Designing a Minibinder Against a Putative Bacterial Hydrolase

The surface covered by this 74-residue minibinder lay on the putative metal-dependent hydrolase COD11_14315. It centred on a helix bearing tryptophan and histidine side chains, bordered by charged loops. All structures and binding changes were computed predictions, not laboratory measurements.

Target sequence: MRKSLQYPIGEFKEPKQVSLKEIEGWIEDIENTPEQLKLALEGLSEPLLDTSYRPGGWTVRQVVHHLADSHMNSYIRFKLALTEDRPTIKAYDEKTWAAFPDTKLPLSISINLLESLHERWVYLLKSMSMSDFEKTFFHPETNKEISLSTNVALYSWHGKHHIEHIKLVRVH

Starting binder sequence: QESEEEYFGDFTKEEFKEFLRLMAEEDKKSKNGGRSFVEYLASKFLPDKDAKDADVDDLVDNDEAIRDIAILMK

Structure prediction before any mutation:
């Protein structure tokens, strides 16, 4: 009895139209993420970089390196969906990745990576047509088909999500 | 209390809900055509019946929706 798992997305009403203006706004957010991250990090002392925003949470250093891990994965998912028909993407274990030894490196390494990655990513996004944004990938953890327009929207806020983590350290 | 299974990344479930509420507040100040990111998420992640006129509280009250959003934002 698994027909319902295959139908909710495939039969779903195409949601109300995503406008070009909305997509352009989300692209602008993605373009600004490396600069907004640098602003949020400005003035944090070295001890604060290795402080968690809550007990059991990641340190600021881990969050910055995680952003690079996450955005590399997302960028690749765009290219997979643009070159394959509804590819199944590889979900990754973000907690284990954030615990690897390279997440102890200086922030500048991942900040520089994010700057270059976002330059390529935004260039790609600005080259895409509306029909390109309708292309999808399949995410095995949610068991859902995700459009590239939805993924642009989600990643416009992913940076804001983690920048809020960093700001929490300042208050605590 | 727990929760945080693998769903919410480094946030607890309640922290993620609060993040979504913060996003909704910032959307009200945005010049992105007055259109709410929360409204878009609702259209994608809530049943059609519930998506019309949904606000952030409707979105965060749907456990499956916020789980899927959190997974996708890893």
């Amino acid at each position: 009895m698994r027909k319902s798992l295959q139908y909710p997305i495939g039969e779903f009403k195409e949601p109300k139209q995503v406008s070009l203006k909305e997509i352009e706004g989300w692209i602008e957010d993605i373009e600004n993420t490396p600069e907004q991250l640098k602003l949020a990090l400005e003035g944090l002392s070295e001890p604060l970089l290795d402080t968690s925003y809550r007990p059991g949470g990641w340190t600021v250093r881990q969050v910055v390196h995680h952003l690079a891990d996450s955005h590399m994965n997302s960028y690749i998912r765009f290219k997979l969906a643009l070159t394959e028909d509804r590819p199944t993407i590889k979900a990754y274990d973000e907690k284990t990745w954030a615990a690897f030894p390279d997440t102890k490196l200086p922030l500048s390494i991942s900040i520089n990576l994010l700057e270059s990655l976002h330059e390529r990513w935004v260039y790609l996004l600005k080259s895409m047509s509306m029909s390109d944004f309708e292309k999808t990938f399949f995410h095995p953890e949610t068991n859902k088909e995700i459009s590239l327009s939805t993924n642009v929207a989600l990643y416009s806020w992913h940076g804001k999500h983690h920048i809020e983590h960093i700001k929490l350290v300042r208050v605590h | 209390q727990e929760s945080e299974e693998e769903y919410f990344g480094d946030f607890t479930k309640e922290e993620f809900k609060e993040f979504l509420r913060l996003m909704a507040e910032e959307d009200k100040k945005s010049k992105n055509g007055g259109r709410s990111f929360v409204e878009y998420l609702a259209s994608k992640f809530l049943p059609d019946k519930d998506a019309k006129d949904a606000d952030v509280d409707d979105l965060v009250d749907n456990d499956e929706a916020i789980r899927d959003i959190a997974i996708l934002m890893k």

Each trial made three substitutions in the running best, initially the starting binder, so their individual effects could only be inferred.

Trial 1. Ser43Phe, Arg67Tyr and Met73Ile were predicted to be damaging and were discarded. Phe43 gained contact with target Lys16, and Ile73 kept methionine's partners. Tyr67, however, lost arginine's hydrogen bond to the backbone of target Glu141, a plausible source of the decline.

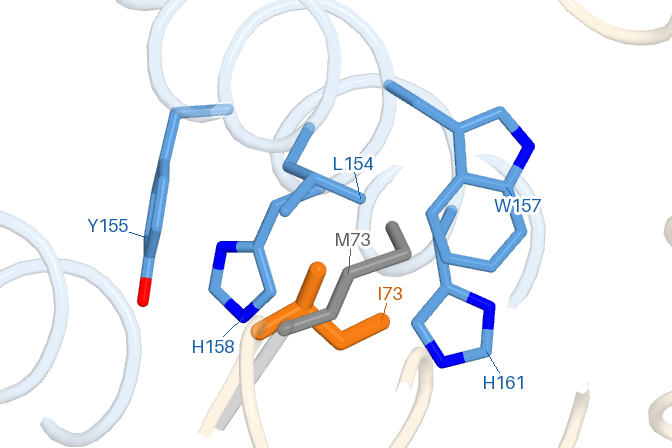
Met73Ile beside target Leu154, Trp157 and His158, with the old side chain gray, the new one orange and target residues blue. Only one of the repeated predictions is pictured each time, with dashes for its possible hydrogen bonds; the discussion ignores those that don't recur across predictions.

Trial 2. Together, Glu15Lys, Phe16Gln and Glu26His were predicted to be very harmful. Binder Glu15 had formed a salt bridge with target Arg54, and Phe16 had rested against target His161. Reversing the charge and removing the ring may have undone both, but the variant could not be placed reliably, leaving its contacts unknown.

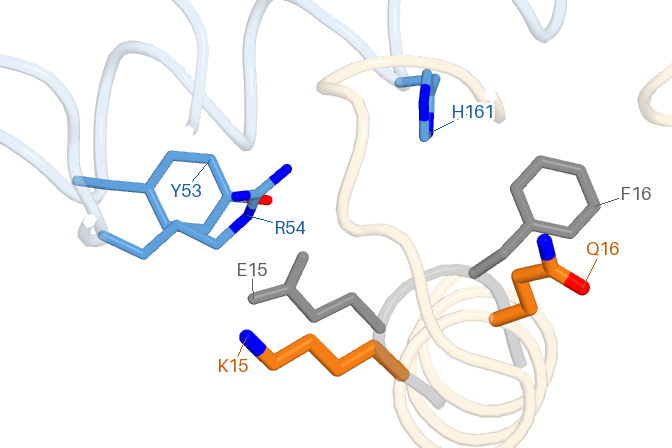
Glu15Lys and Phe16Gln with target Tyr53, Arg54 and His161.

Trial 3. Glu2Lys, Ser3Glu and Phe16Leu were predicted to be harmful, so the starting binder remained the running best. Positions 2 and 3 made no lasting contact before or after. Leu16 no longer reached target His161, suggesting that the smaller side chain left useful packing unreplaced.

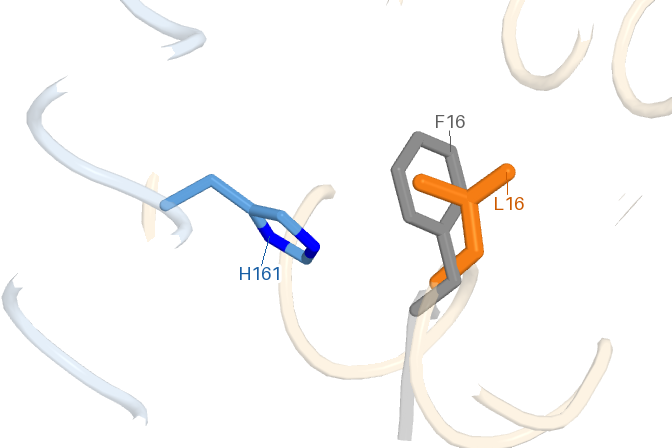
Phe16Leu near target His161.

Trial 4. The combination of Phe11His, Tyr40Phe and Lys44Gln was predicted to be advantageous and became the running best. In a binder loop, His11 left target Tyr53 but stayed against His161 and His165, adding a hydrogen bond to His161. In helix 2, Phe40 retained packing with target Val18, Trp26, Thr150 and Ala153 while losing tyrosine's hydrogen bonds to Thr150. The Gln44 amide perhaps compensated, bonding to target Thr150 and the Lys16 backbone, whereas lysine had only leaned on Pro15.

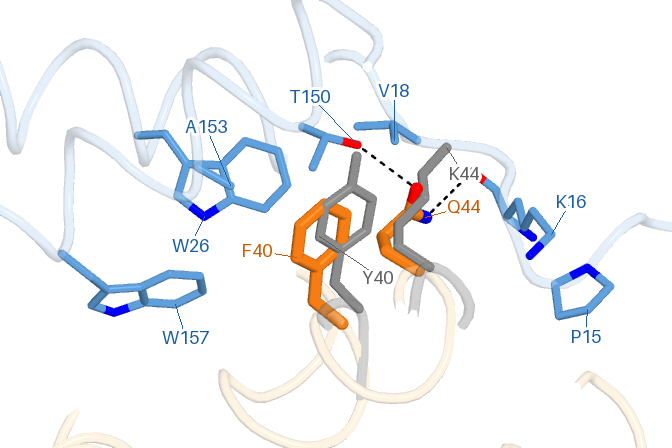
Tyr40Phe and Lys44Gln among target Lys16, Val18, Trp26 and Thr150.

Trial 5. Phe19Trp, Arg35Gln and Asp48Ser, predicted to be damaging, were not kept. Trp19 added a hydrogen bond to target His161, but the neutral loop residues Gln35 and Ser48 gave up salt bridges to target Glu22 and Lys16, respectively. Arginine's hydrogen bonds to the target backbone at Pro15 and Gln17 also disappeared. These losses probably outweighed the gain.

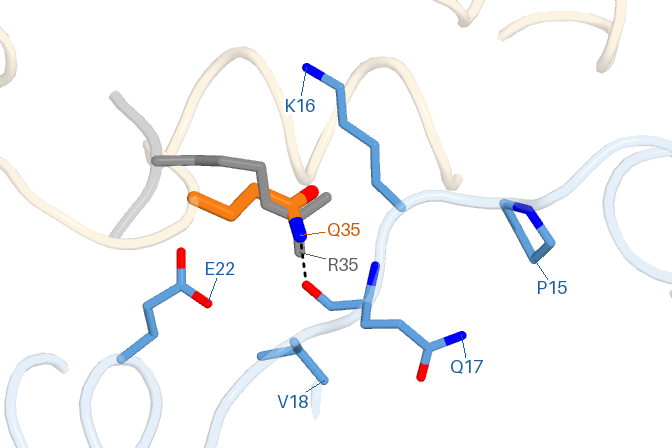
Arg35Gln beside target Pro15, Lys16, Gln17 and Glu22.

Trial 6. Introducing Glu6Asp, Gly9Thr and Gln44Lys was predicted to be harmful. Asp6 made no stable contact, and Thr9 gained packing with target Trp58 and Glu94. Restoring lysine at position 44 removed the hydrogen bonds to target Lys16 and Thr150, consistent with a contribution from glutamine in trial 4.

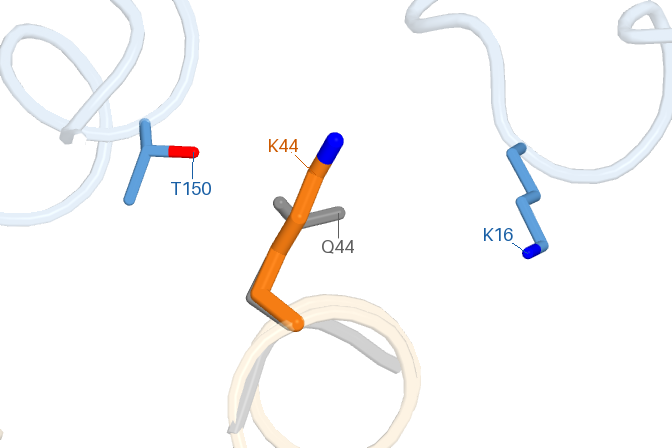
Gln44Lys with target Lys16 and Thr150.

Trial 7. Glu26Asp, Gly34His and Arg35Lys were predicted to be damaging. His34 met target Lys21, but Asp26 sat near the like charge of target Glu164. Although still positive, Lys35 reproduced neither the salt bridge to target Glu22 nor the backbone hydrogen bonds, suggesting that arginine's reach and multiple donors mattered beyond its charge.

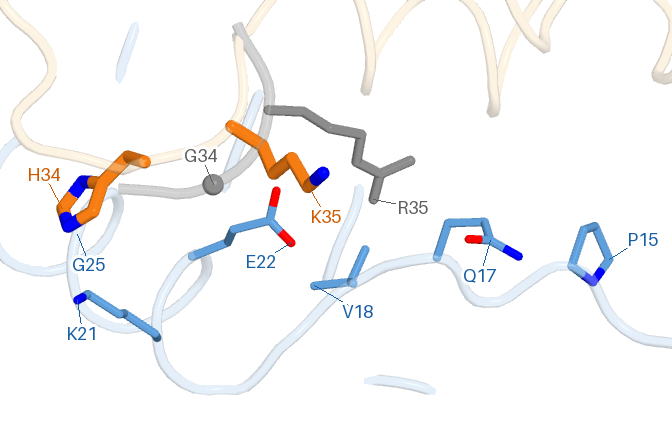
Arg35Lys and Gly34His near target Pro15, Gln17, Lys21 and Glu22.

Trial 8. As a set, Asp10Val, Ser43Arg and Leu72Phe were predicted to be harmful, and the trial 4 design stood. Phe72 additionally reached target Phe137 and Lys144, and Arg43 lay against target Lys16. The extra packing apparently could not offset two polar losses: the hydrogen bond from Asp10 to target Tyr53, and the salt bridge from binder Lys74 to target Glu94.

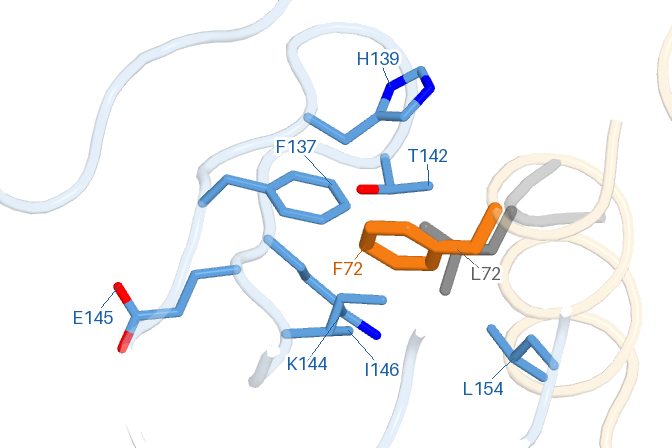
Leu72Phe among target Phe137, His139, Ile146 and Leu154.

Trial 9. Glu6Asp, Phe19Leu and Met23Lys were predicted to be helpful and were carried forward. In helix 1, Phe19 had touched only target His161, whereas Leu19 also met Trp157 and His165. Binder Phe16 and Leu20 joined it against that tryptophan, so the smaller side chain may have let the helix settle. Lys23 kept contact with target Trp157, though close to the like charge of Lys160, and Asp6 merely grazed target Lys95.

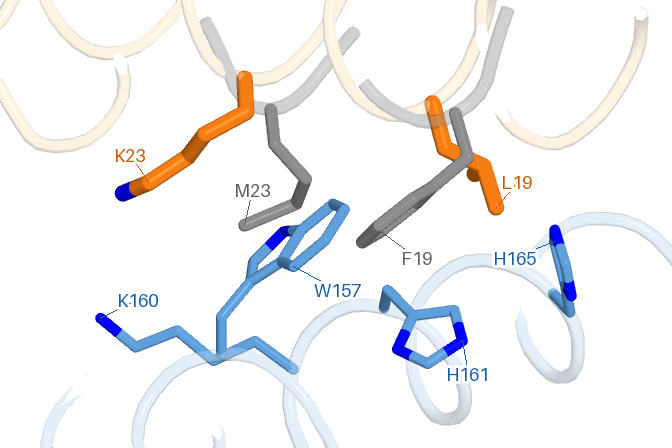
Phe19Leu and Met23Lys with target Trp157, Lys160, His161 and His165.

Trial 10. Glu15His, Phe37Met and Ile71Ala were predicted to be tolerated, leaving the running best unchanged. His15 traded the salt bridge with target Arg54 for contacts with Tyr53 and His165, while flexible Met37 added target Trp26 to phenylalanine's partners. Ala71 lost its packing but hydrogen-bonded through its backbone to target His139. Gains and losses seemingly balanced.

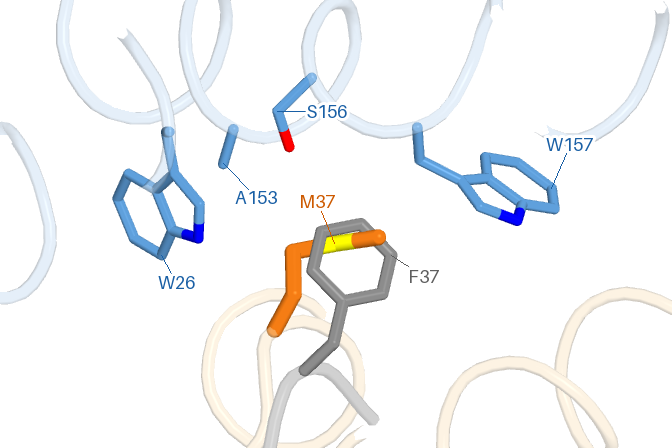
Phe37Met beside target Trp26, Ala153 and Trp157.

Trial 11. Combining Asp6Lys, Gln44Arg and Met73Ile was predicted to be harmless but offered no clear gain, so none was kept. Lys6 had no lasting partner. Arg44 preserved hydrogen bonds to target Lys16 and Thr150 and added Ser147 and Ser149, apparently filling glutamine's role as lysine had not. Ile73 kept all its target partners except His161, making it a less likely culprit in trial 1.

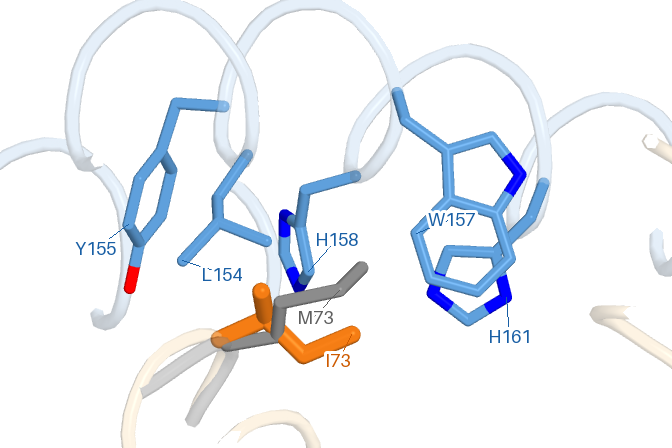
Met73Ile with target Leu154, Trp157, His158 and His161.

Trial 12. Leu19Ile, Leu41Phe and Ile71Ala were predicted to be severely damaging. Ile19, branched nearer the backbone, lost target His165. Phe41 pressed against target Thr150, Ala153 and Leu154, where leucine had scarcely reached, while binder Phe45 lost contact with that threonine. Ala71 again shed its packing, but its presence in the tolerated trial 10 pointed toward the other two substitutions, or the combination.

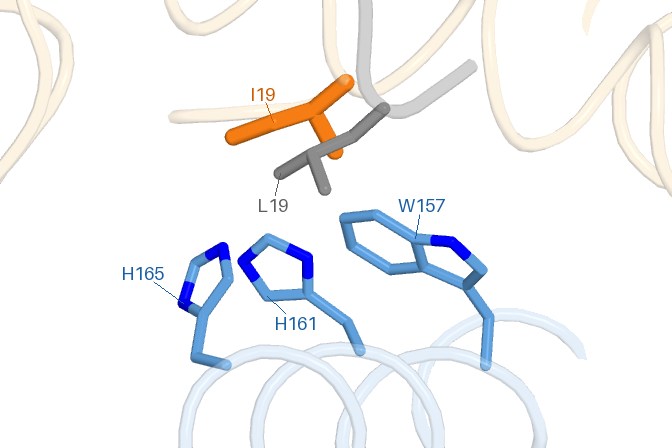
Leu19Ile near target Trp157, His161 and His165.

Trial 13. Together, Asp10Leu, Gln44Tyr and Ile71His were predicted to be very harmful. Nonpolar Leu10 gained packing but lost aspartate's salt bridge to target Arg54 and hydrogen bond to the Trp58 backbone. Tyr44 bonded to the target backbone at Glu145 and Ser147 instead of to Lys16 and Thr150, and His71 exchanged some packing for a hydrogen bond to target Glu141. Disturbing several anchors at once may explain the large decline.

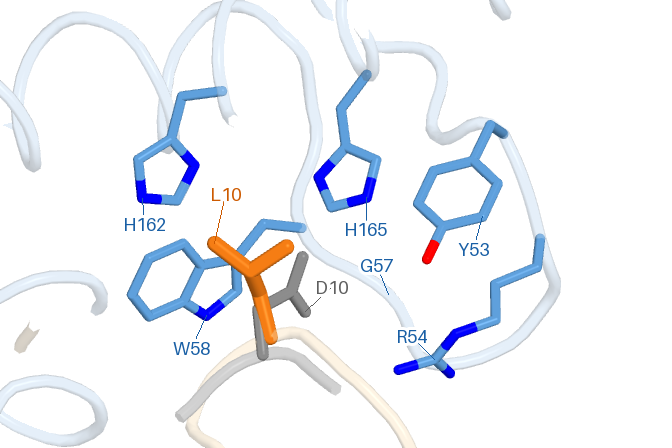
Asp10Leu among target Arg54, Trp58, His162 and His165.

Trial 14. Asp10Pro, His11Lys and Lys74Arg, predicted to be damaging, were discarded. Pro10 lost the salt bridge to target Arg54, and Lys11 hydrogen-bonded to target His162 rather than His165. At the binder's C-terminus, Arg74 kept the salt bridge to target Glu141 but not Glu94, and its backbone changed partners. The loss of two charge pairs was a plausible cause.

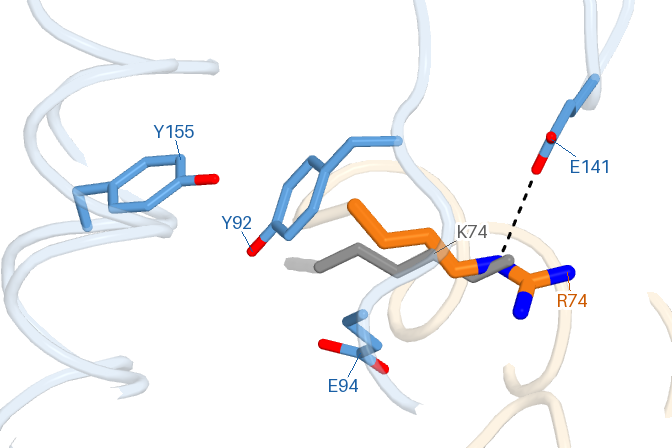
Lys74Arg beside target Tyr92, Glu94, Glu141 and Tyr155.

Trial 15. Lys23Phe, Phe45Gln and Lys74Leu were predicted to be severely harmful. Phe23 removed the like-charge pairing with target Lys160, but Gln45 lost packing against target Thr150. Uncharged Leu74 forfeited salt bridges to target Glu94 and Glu141 along with its backbone hydrogen bonds to Ser70 and Tyr155, probably the greatest cost.

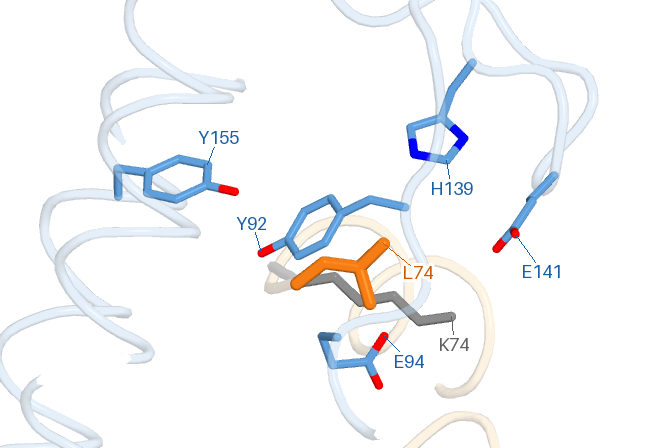
Lys74Leu with target Tyr92, Glu94, Glu141 and Tyr155.

The best design overall came from trial 9 and carried Glu6Asp, Phe11His, Phe19Leu, Met23Lys, Tyr40Phe and Lys44Gln. Its predicted binding was far better than that of the starting binder, and its interface was modelled with confidence.

Final binder sequence: QESEEDYFGDHTKEEFKELLRLKAEEDKKSKNGGRSFVEFLASQFLPDKDAKDADVDDLVDNDEAIRDIAILMK

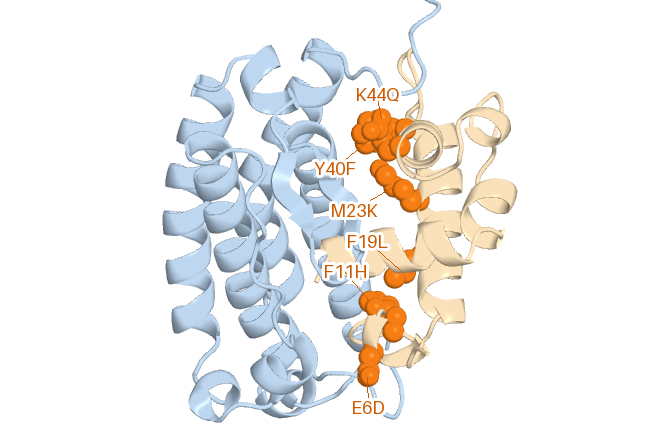
The final complex, with the target pale blue, the binder pale orange and side chains that differ from the start as orange spheres.

The predictions favored a largely nonpolar centre with side chains sized to fit. Binder Phe16, Leu19, Leu20, Phe37 and Met73 gathered around target Trp157, Phe40 covered target Val18 and Trp26, and Ile71 and Leu72 lay against target His139. Methionine at binder position 37 and isoleucine at 73 appeared acceptable.

Around that centre, the predictions favored matched polar groups: an acid at binder position 10 for target Arg54, histidine at 11 for target His161 and His165, arginine at 35 for target Glu22, glutamine or arginine at 44 for target Lys16 and Thr150, and lysine at 74 for target Glu94 and Glu141. They disfavored combinations that broke these links, even through conservative exchanges of lysine and arginine, and those that gained bulkier packing at the expense of existing contacts.